The target is the thiosulfate sulfurtransferase GlpE from Proteus mirabilis.

Target sequence: MDSFQFLSVEQAYQFWVSQSAILVDVRDPQSYRLGHATGAFHLTNDTLNQFLQDADFDVPVMVMCYHGHSSQGAAQYLVNMGFETVYSINGGFEAWLREFPQAITSLQ

Starting nanobody, numbered sequentially along the chain: EVQLVESGGGLVQPGGSLRLSCAASGFTFDSSDYIGWVRRAPGKGEELVARIFPGNGITSYADSVKGRFTISADISKNTAYLQMNSLRVEDTAVYYCAKADYGSWGWRSRRAYWGQGTLVTVSS

Predicted starting complex, target first:
Amino acid sequence: MDSFQFLSVEQAYQFWVSQSAILVDVRDPQSYRLGHATGAFHLTNDTLNQFLQDADFDVPVMVMCYHGHSSQGAAQYLVNMGFETVYSINGGFEAWLREFPQAITSLQ
Amino acid sequence: EVQLVESGGGLVQPGGSLRLSCAASGFTFDSSDYIGWVRRAPGKGEELVARIFPGNGITSYADSVKGRFTISADISKNTAYLQMNSLRVEDTAVYYCAKADYGSWGWRSRRAYWGQGTLVTVSS
Repeated sequence: MDSFQFLSVEQAYQFWVSQSAILVDVRDPQSYRLGHATGAFHLTNDTLNQFLQDADFDVPVMVMCYHGHSSQGAAQYLVNMGFETVYSINGGFEAWLREFPQAITSLQ
Repeated sequence: EVQLVESGGGLVQPGGSLRLSCAASGFTFDSSDYIGWVRRAPGKGEELVARIFPGNGITSYADSVKGRFTISADISKNTAYLQMNSLRVEDTAVYYCAKADYGSWGWRSRRAYWGQGTLVTVSS
């Protein structure tokens, strides 16, 4: 795989339910703390090395931003780092909050 | 030290029920932590059959057990339970309780903690 794939928020939810992909959130720290998909790894410059050290590059990764646009760049970055399957989630956290509000955590 | 102790396994006839318990100690739950039940049957790989995020109470189930198994947690006792109803011969397996962090690659991660397992045999 040399490019990321698009993923609907509904399919992302199904992968989250089955633990068949790992969910990362690339939004800013304040947005993440206010609300994020339950269990999502907050992927930042400060957490990138930890994420890569523990990574299983054969497990699919789904990347969430707020609207589904900036996650495409982050998803391509992860493909270039060696992850076999990477998705960018269409609609991002906005769509997740709308469709799956029960699967949200706040750290406030 | 993190410890997970399963109990409640045994021999049961098809159509019967069992309730597994997982007593956990030595840690506190973060918001991305879950307790899961993973089973290993002869000739089959590992299957996550149920999980619960104690922080918000969200659960999920494998399709193979949906509608028959129910996971729950009593946070005050640091204990998770798996109620298994309508048991079938194919549910025969060693059942493991695992504590895992979804954001750190879940139950397959080397960071996950596992109990010793409890055998469930479904046979007529």

All structures and binding outcomes here are predictions from computed models, not measurements.

Q: Good or bad for binding: p.Ser32Asp with p.Arg51Trp?

A: Neither, by prediction, so the starting design remains the incumbent, the best so far. In CDR1, Ser32 only grazes target Gly39, whereas Asp32 hydrogen-bonds to that backbone and to target His36 and Thr105. In CDR2, Trp51 gives up arginine's hydrogen bond to the target Trp16 backbone and lies against Val17 and Gln19. The pose shifts, and gains and losses may cancel.

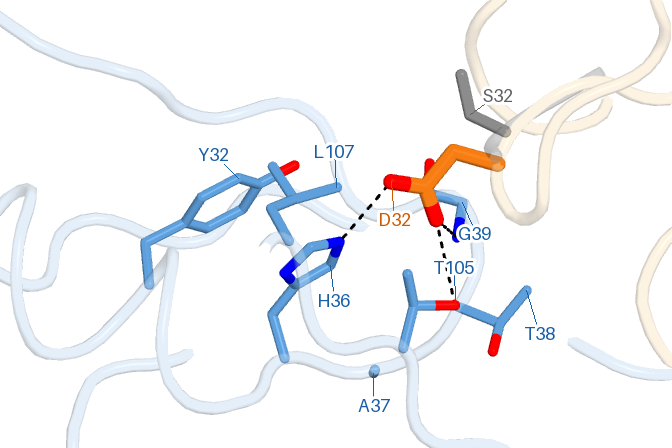
The p.Ser32Asp site, with the old side chain gray, the new one orange, and target residues including His36, Gly39 and Thr105 blue. Throughout, dashed lines are the polar contacts of just the one model drawn; some don't hold up in repeat predictions, and the text doesn't count them.

Q: For binding to GlpE, is the variant with p.Ser31Asp, p.Arg51Trp, p.Trp105Gly and p.Arg111Gly an upgrade or a downgrade?

A: Neither; it is a predicted sideways move, and the incumbent stays. CDR3 loses Trp105's packing against a largely hydrophobic target patch, including Ile22, Phe51 and Val59, and Arg111's salt bridge to target Asp54. In a shifted pose, the glycines instead hydrogen-bond through their backbones to target Gln19, Ala21 and Asp54. Asp31 rests on target Thr105 and Leu107, and Trp51 on Trp16, Val17 and Gln19, perhaps helping to compensate.

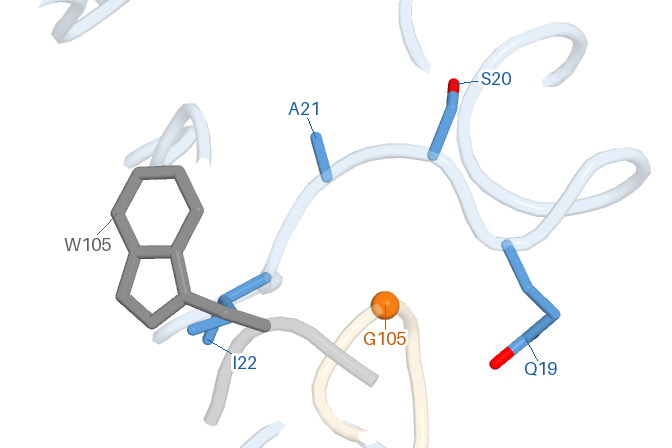
The p.Trp105Gly site with target Gln19 and Ala21, the old binder overlaid on the new pose.

Q: Is p.Ser32Asp with p.Tyr102Gly positive, negative or null for affinity?

A: Positive, the model predicts, and this variant becomes the incumbent. Asp32 again bonds to target His36, Thr105 and Gly39, its carboxylate reaching farther than serine's hydroxyl. Gly102 loses tyrosine's contacts with target Trp16, Gln19, Ala21, Leu23 and Gly39. The new polar bonds plausibly supply the gain, but neither mutation is tested alone.

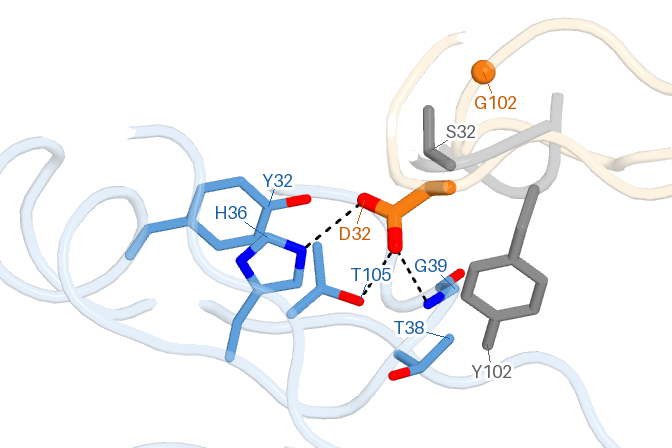
An overlay for p.Tyr102Gly and p.Ser32Asp, with target His36, Gly39 and Thr105.

Q: Is p.Arg51Trp alone a gain-of-affinity mutation?

A: No, it reduces predicted affinity and is dropped. The indole covers target Trp16, Val17 and Gln19 and bonds to the Val17 backbone instead of Trp16's. However, the pose shifts: binder Tyr61 loses its backbone bond to target Val17, and framework Leu48 leaves target Gln19. Accommodating the ring may cost more than it returns in this setting.

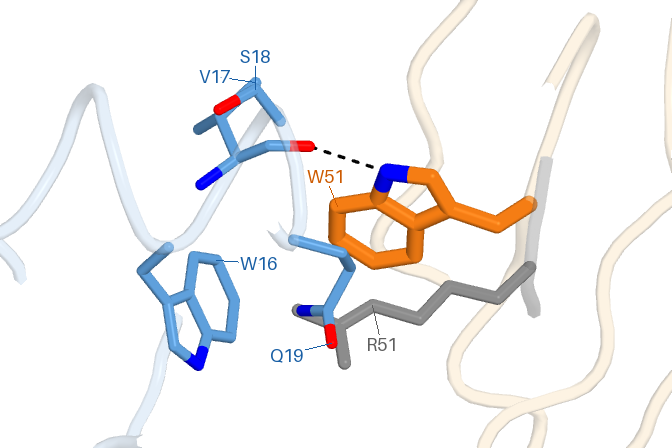
The p.Arg51Trp site beside target Trp16, Val17 and Gln19.

Q: Good or bad for binding: p.Tyr34Asn, p.Arg51Trp, p.Gly102Tyr and p.Trp105Gly together?

A: Good in the model, though only slightly, and all four are carried forward. Asn34 in CDR1 hydrogen-bonds to target Gln19, where Tyr34 had no stable contact, and Trp51 again covers target Trp16, Val17 and Gln19. The restored Tyr102 now meets target Phe41, while Gly105 trades bulky packing for backbone bonds to target Gln19 and Ala21. The shifted pose may suit Trp51 better, but individual contributions cannot be separated.

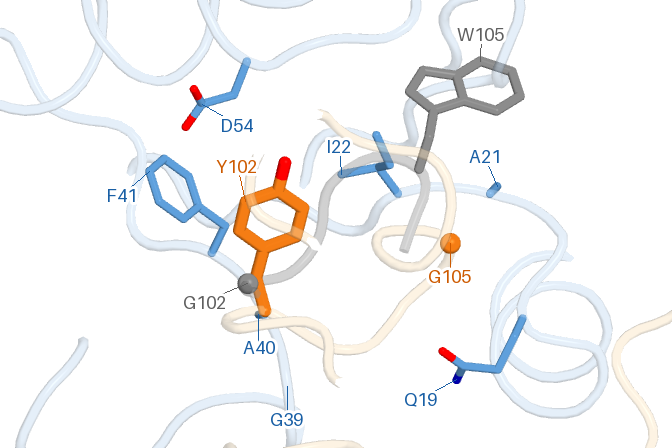
An overlay for p.Trp105Gly and p.Gly102Tyr, with target Gln19, Ala21 and Phe41.

Q: For binding, is the variant with p.Asn34Leu and p.Trp107His an upgrade or a downgrade?

A: A large predicted downgrade, so the incumbent holds. Binder Asn34 and Trp107 both hydrogen-bond to target Gln19 in the incumbent. Leucine's side chain cannot do so, and the smaller histidine may not reach. This remains conjecture, because the variant cannot be placed reliably on the target.

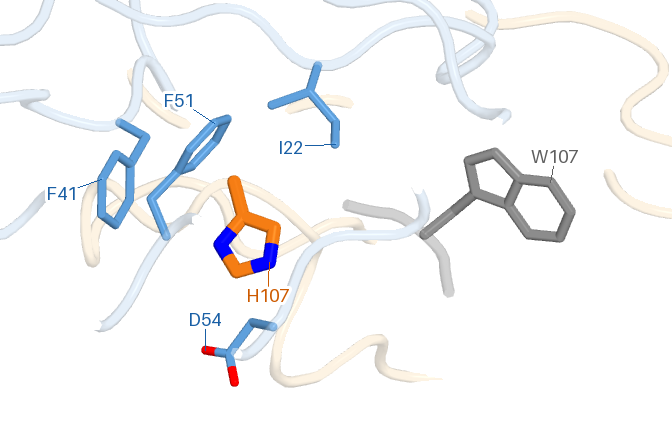
An overlay for p.Trp107His, with target Ile22, Phe41, Phe51 and Asp54.

Q: How does p.Arg111Gly rate for affinity: positive, negative or null?

A: Strongly positive by prediction, making it the new incumbent. Arg111 forms a salt bridge with target Asp54, which Gly111 hardly reaches. Elsewhere, binder Trp107 gains a hydrogen bond to target Gln19 and Arg108 settles against target Asp56, although binder Asp101 now approaches the like-charged Asp54. Removing the long side chain may let CDR3 seat better; the contacts alone do not explain so large a gain.

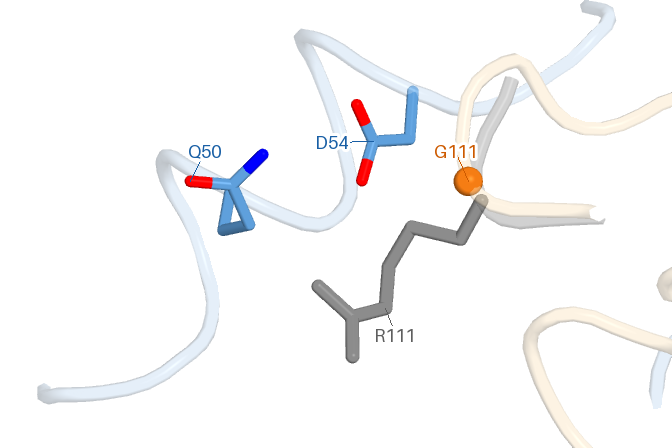
The p.Arg111Gly site beside target Gln50 and Asp54.

Q: Do p.Trp51Arg, p.Asp101Ser, p.Tyr102Gly and p.Gly111Arg together bring a gain of affinity?

A: No, predicted affinity falls sharply, and none is kept. Ser101 removes the like-charge pairing with target Asp54, and Arg111 restores the salt bridge. But Gly102 forfeits tyrosine's packing against target Ile22, Phe41 and Phe51, and Arg51 bonds to the backbone of target Trp16 and Val17 without tryptophan's packing there. Lost aromatic contact and the reversal of the previous mutation probably both contribute.

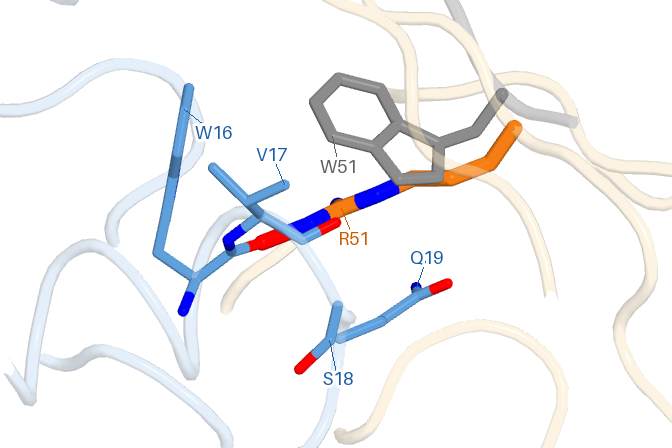
The p.Trp51Arg site beside target Trp16, Val17, Ser18 and Gln19.

Q: Good or bad for binding: p.Arg110Ala?

A: Very bad, according to the prediction, and the incumbent stands. In CDR3, Ala110 keeps the backbone bond and packing with target Asp54 but loses arginine's hydrogen bond to the target Gln53 backbone. Binder Trp107 and Arg108 lose contacts too, suggesting that the arginine side chain steadies this stretch of loop.

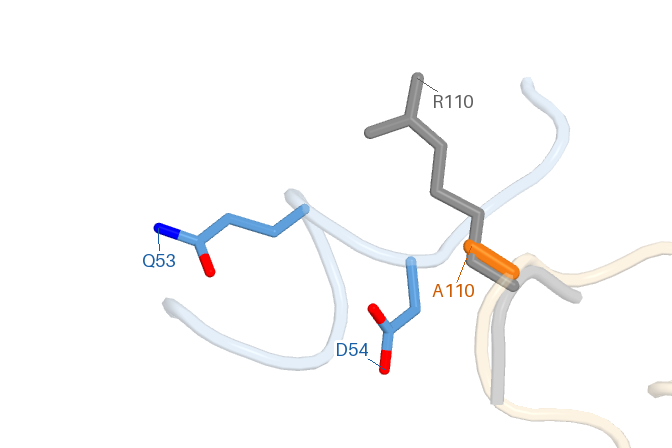
The p.Arg110Ala site beside target Gln53 and Asp54.

Q: Is the variant with p.Trp51Lys, p.Ser104His, p.Arg108Val and p.Gly111His a binding upgrade or downgrade?

A: A steep downgrade in the model, and it is discarded. No trustworthy pose emerges, so only the old contacts offer clues. Valine cannot keep Arg108's salt bridge to target Asp56, and lysine lacks Trp51's flat packing face. The histidines might crowd CDR3, where Ser104 pairs its backbone with target Gly39.

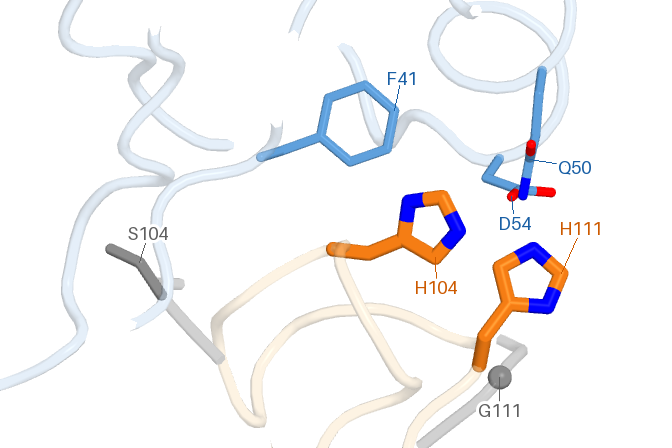
An overlay for p.Ser104His and p.Gly111His, with target Phe41, Gln50 and Asp54.

Q: Are p.Asp32Tyr, p.Tyr102Asp, p.Trp107Gln and p.Arg108Asn jointly positive, negative or null for affinity?

A: Strongly negative, as computed, leaving the incumbent unchanged. The new contacts are too uncertain to read. Possible costs include losing Asp32's bond to target His36, Trp107's bond to target Gln19 and Arg108's salt bridge. Asp102 would also offer a charge to the hydrophobic patch that tyrosine covers.

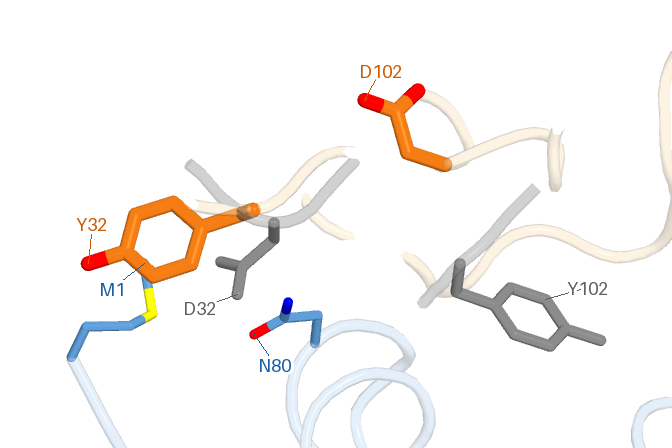
An overlay for p.Asp32Tyr and p.Tyr102Asp, with target Met1 and Asn80.

Q: Is p.Arg110Tyr a gain-of-affinity mutation?

A: No, it greatly reduces predicted affinity, so Arg110 stays. Tyr110 retains the backbone bond to target Asp54 and spreads over Ala55 and Asp56. As with alanine, though, the bond to target Gln53 disappears, along with binder Trp107's bond to target Gln19. Extra packing apparently cannot replace arginine's polar reach.

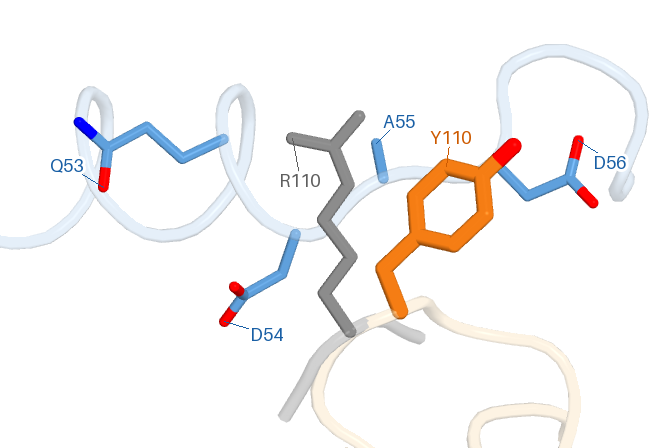
The p.Arg110Tyr site beside target Gln53, Asp54, Ala55 and Asp56.

Q: Good or bad for binding: p.Trp51Arg with p.Arg110Asp?

A: Very bad in the model, and both are dropped. Arg51 again lacks tryptophan's packing against target Trp16 and Val17. Asp110 makes no lasting target contact, possibly because target Asp54 and Asp56 repel it. This fits the other replacements of Arg110, although the two mutations' shares are unknown.

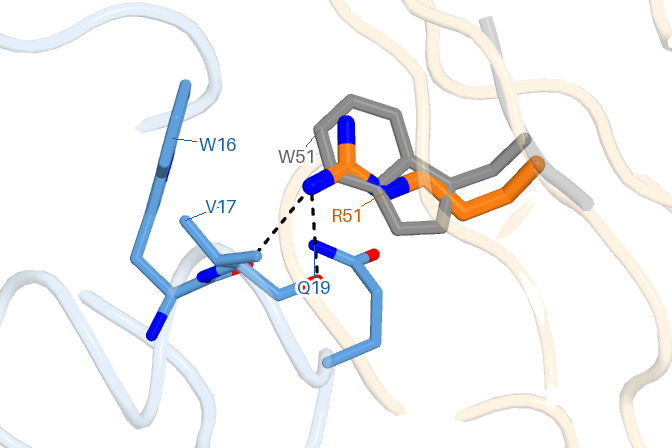
The p.Trp51Arg site with target Trp16, Val17 and Gln19.

Q: For binding, is the variant with p.Asp32Ser, p.Ile58Trp, p.Tyr102Met and p.Arg108Tyr an upgrade or a downgrade?

A: A large predicted downgrade, and the incumbent remains. Without a dependable pose, the cause is uncertain. Serine probably loses Asp32's hydrogen bonds, and tryptophan may be too large where Ile58 meets target Trp16 and Ala103. Met102 offers the target's phenylalanines no ring, and Tyr108 offers target Asp56 no positive charge.

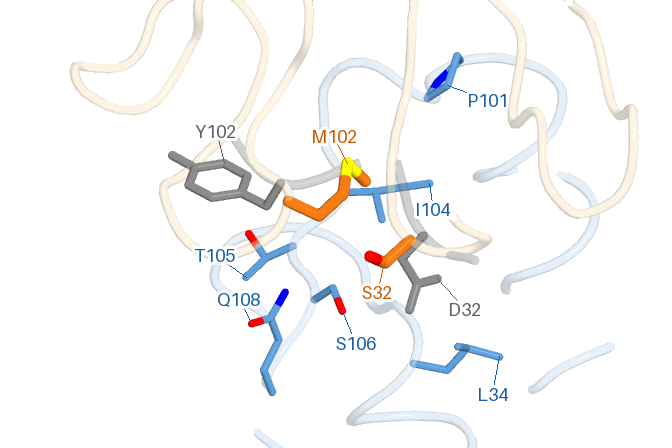
An overlay for p.Tyr102Met and p.Asp32Ser, with target Leu34, Pro101, Ile104 and Thr105.

The best design overall carries p.Ser32Asp, p.Tyr34Asn, p.Arg51Trp, p.Trp105Gly and p.Arg111Gly. Its interface is confidently modelled, and it is predicted to bind far better than the start.

Final sequence: EVQLVESGGGLVQPGGSLRLSCAASGFTFDSDDNIGWVRRAPGKGEELVAWIFPGNGITSYADSVKGRFTISADISKNTAYLQMNSLRVEDTAVYYCAKADYGSGGWRSRGAYWGQGTLVTVSS

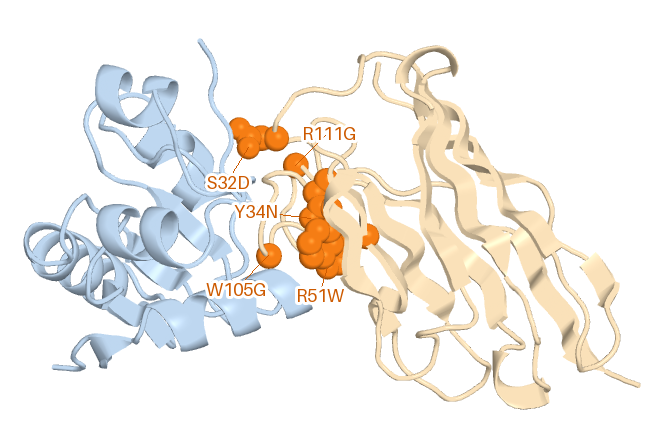
The final complex, with the target pale blue, the binder pale orange and side chains that differ from the start as orange spheres.

Against GlpE, the predictions most clearly favor arginine at binder position 110, reaching the target Gln53 backbone, and glycine over arginine at 111. Evidence from combined mutations supports Asp32 for hydrogen bonds to target His36 and Gly39, an aromatic Tyr102 against target Ile22, Phe41 and Phe51, and a positive Arg108 beside target Asp56. Around target Gln19, the favored arrangement supplies hydrogen bonds from binder Asn34, Trp107 and the Gly105 backbone. Binder Trp51, Phe53 and Ile58 give target Trp16 hydrophobic cover, though Trp51 is favored only alongside other mutations.

The predictions argue against alanine, tyrosine or aspartate at binder position 110, and against combinations that strip away the partners of target Gln19 or the ring at binder position 102. They also caution against assuming that another salt bridge or a larger side chain will help, since its value appears to depend on how the surrounding loop sits.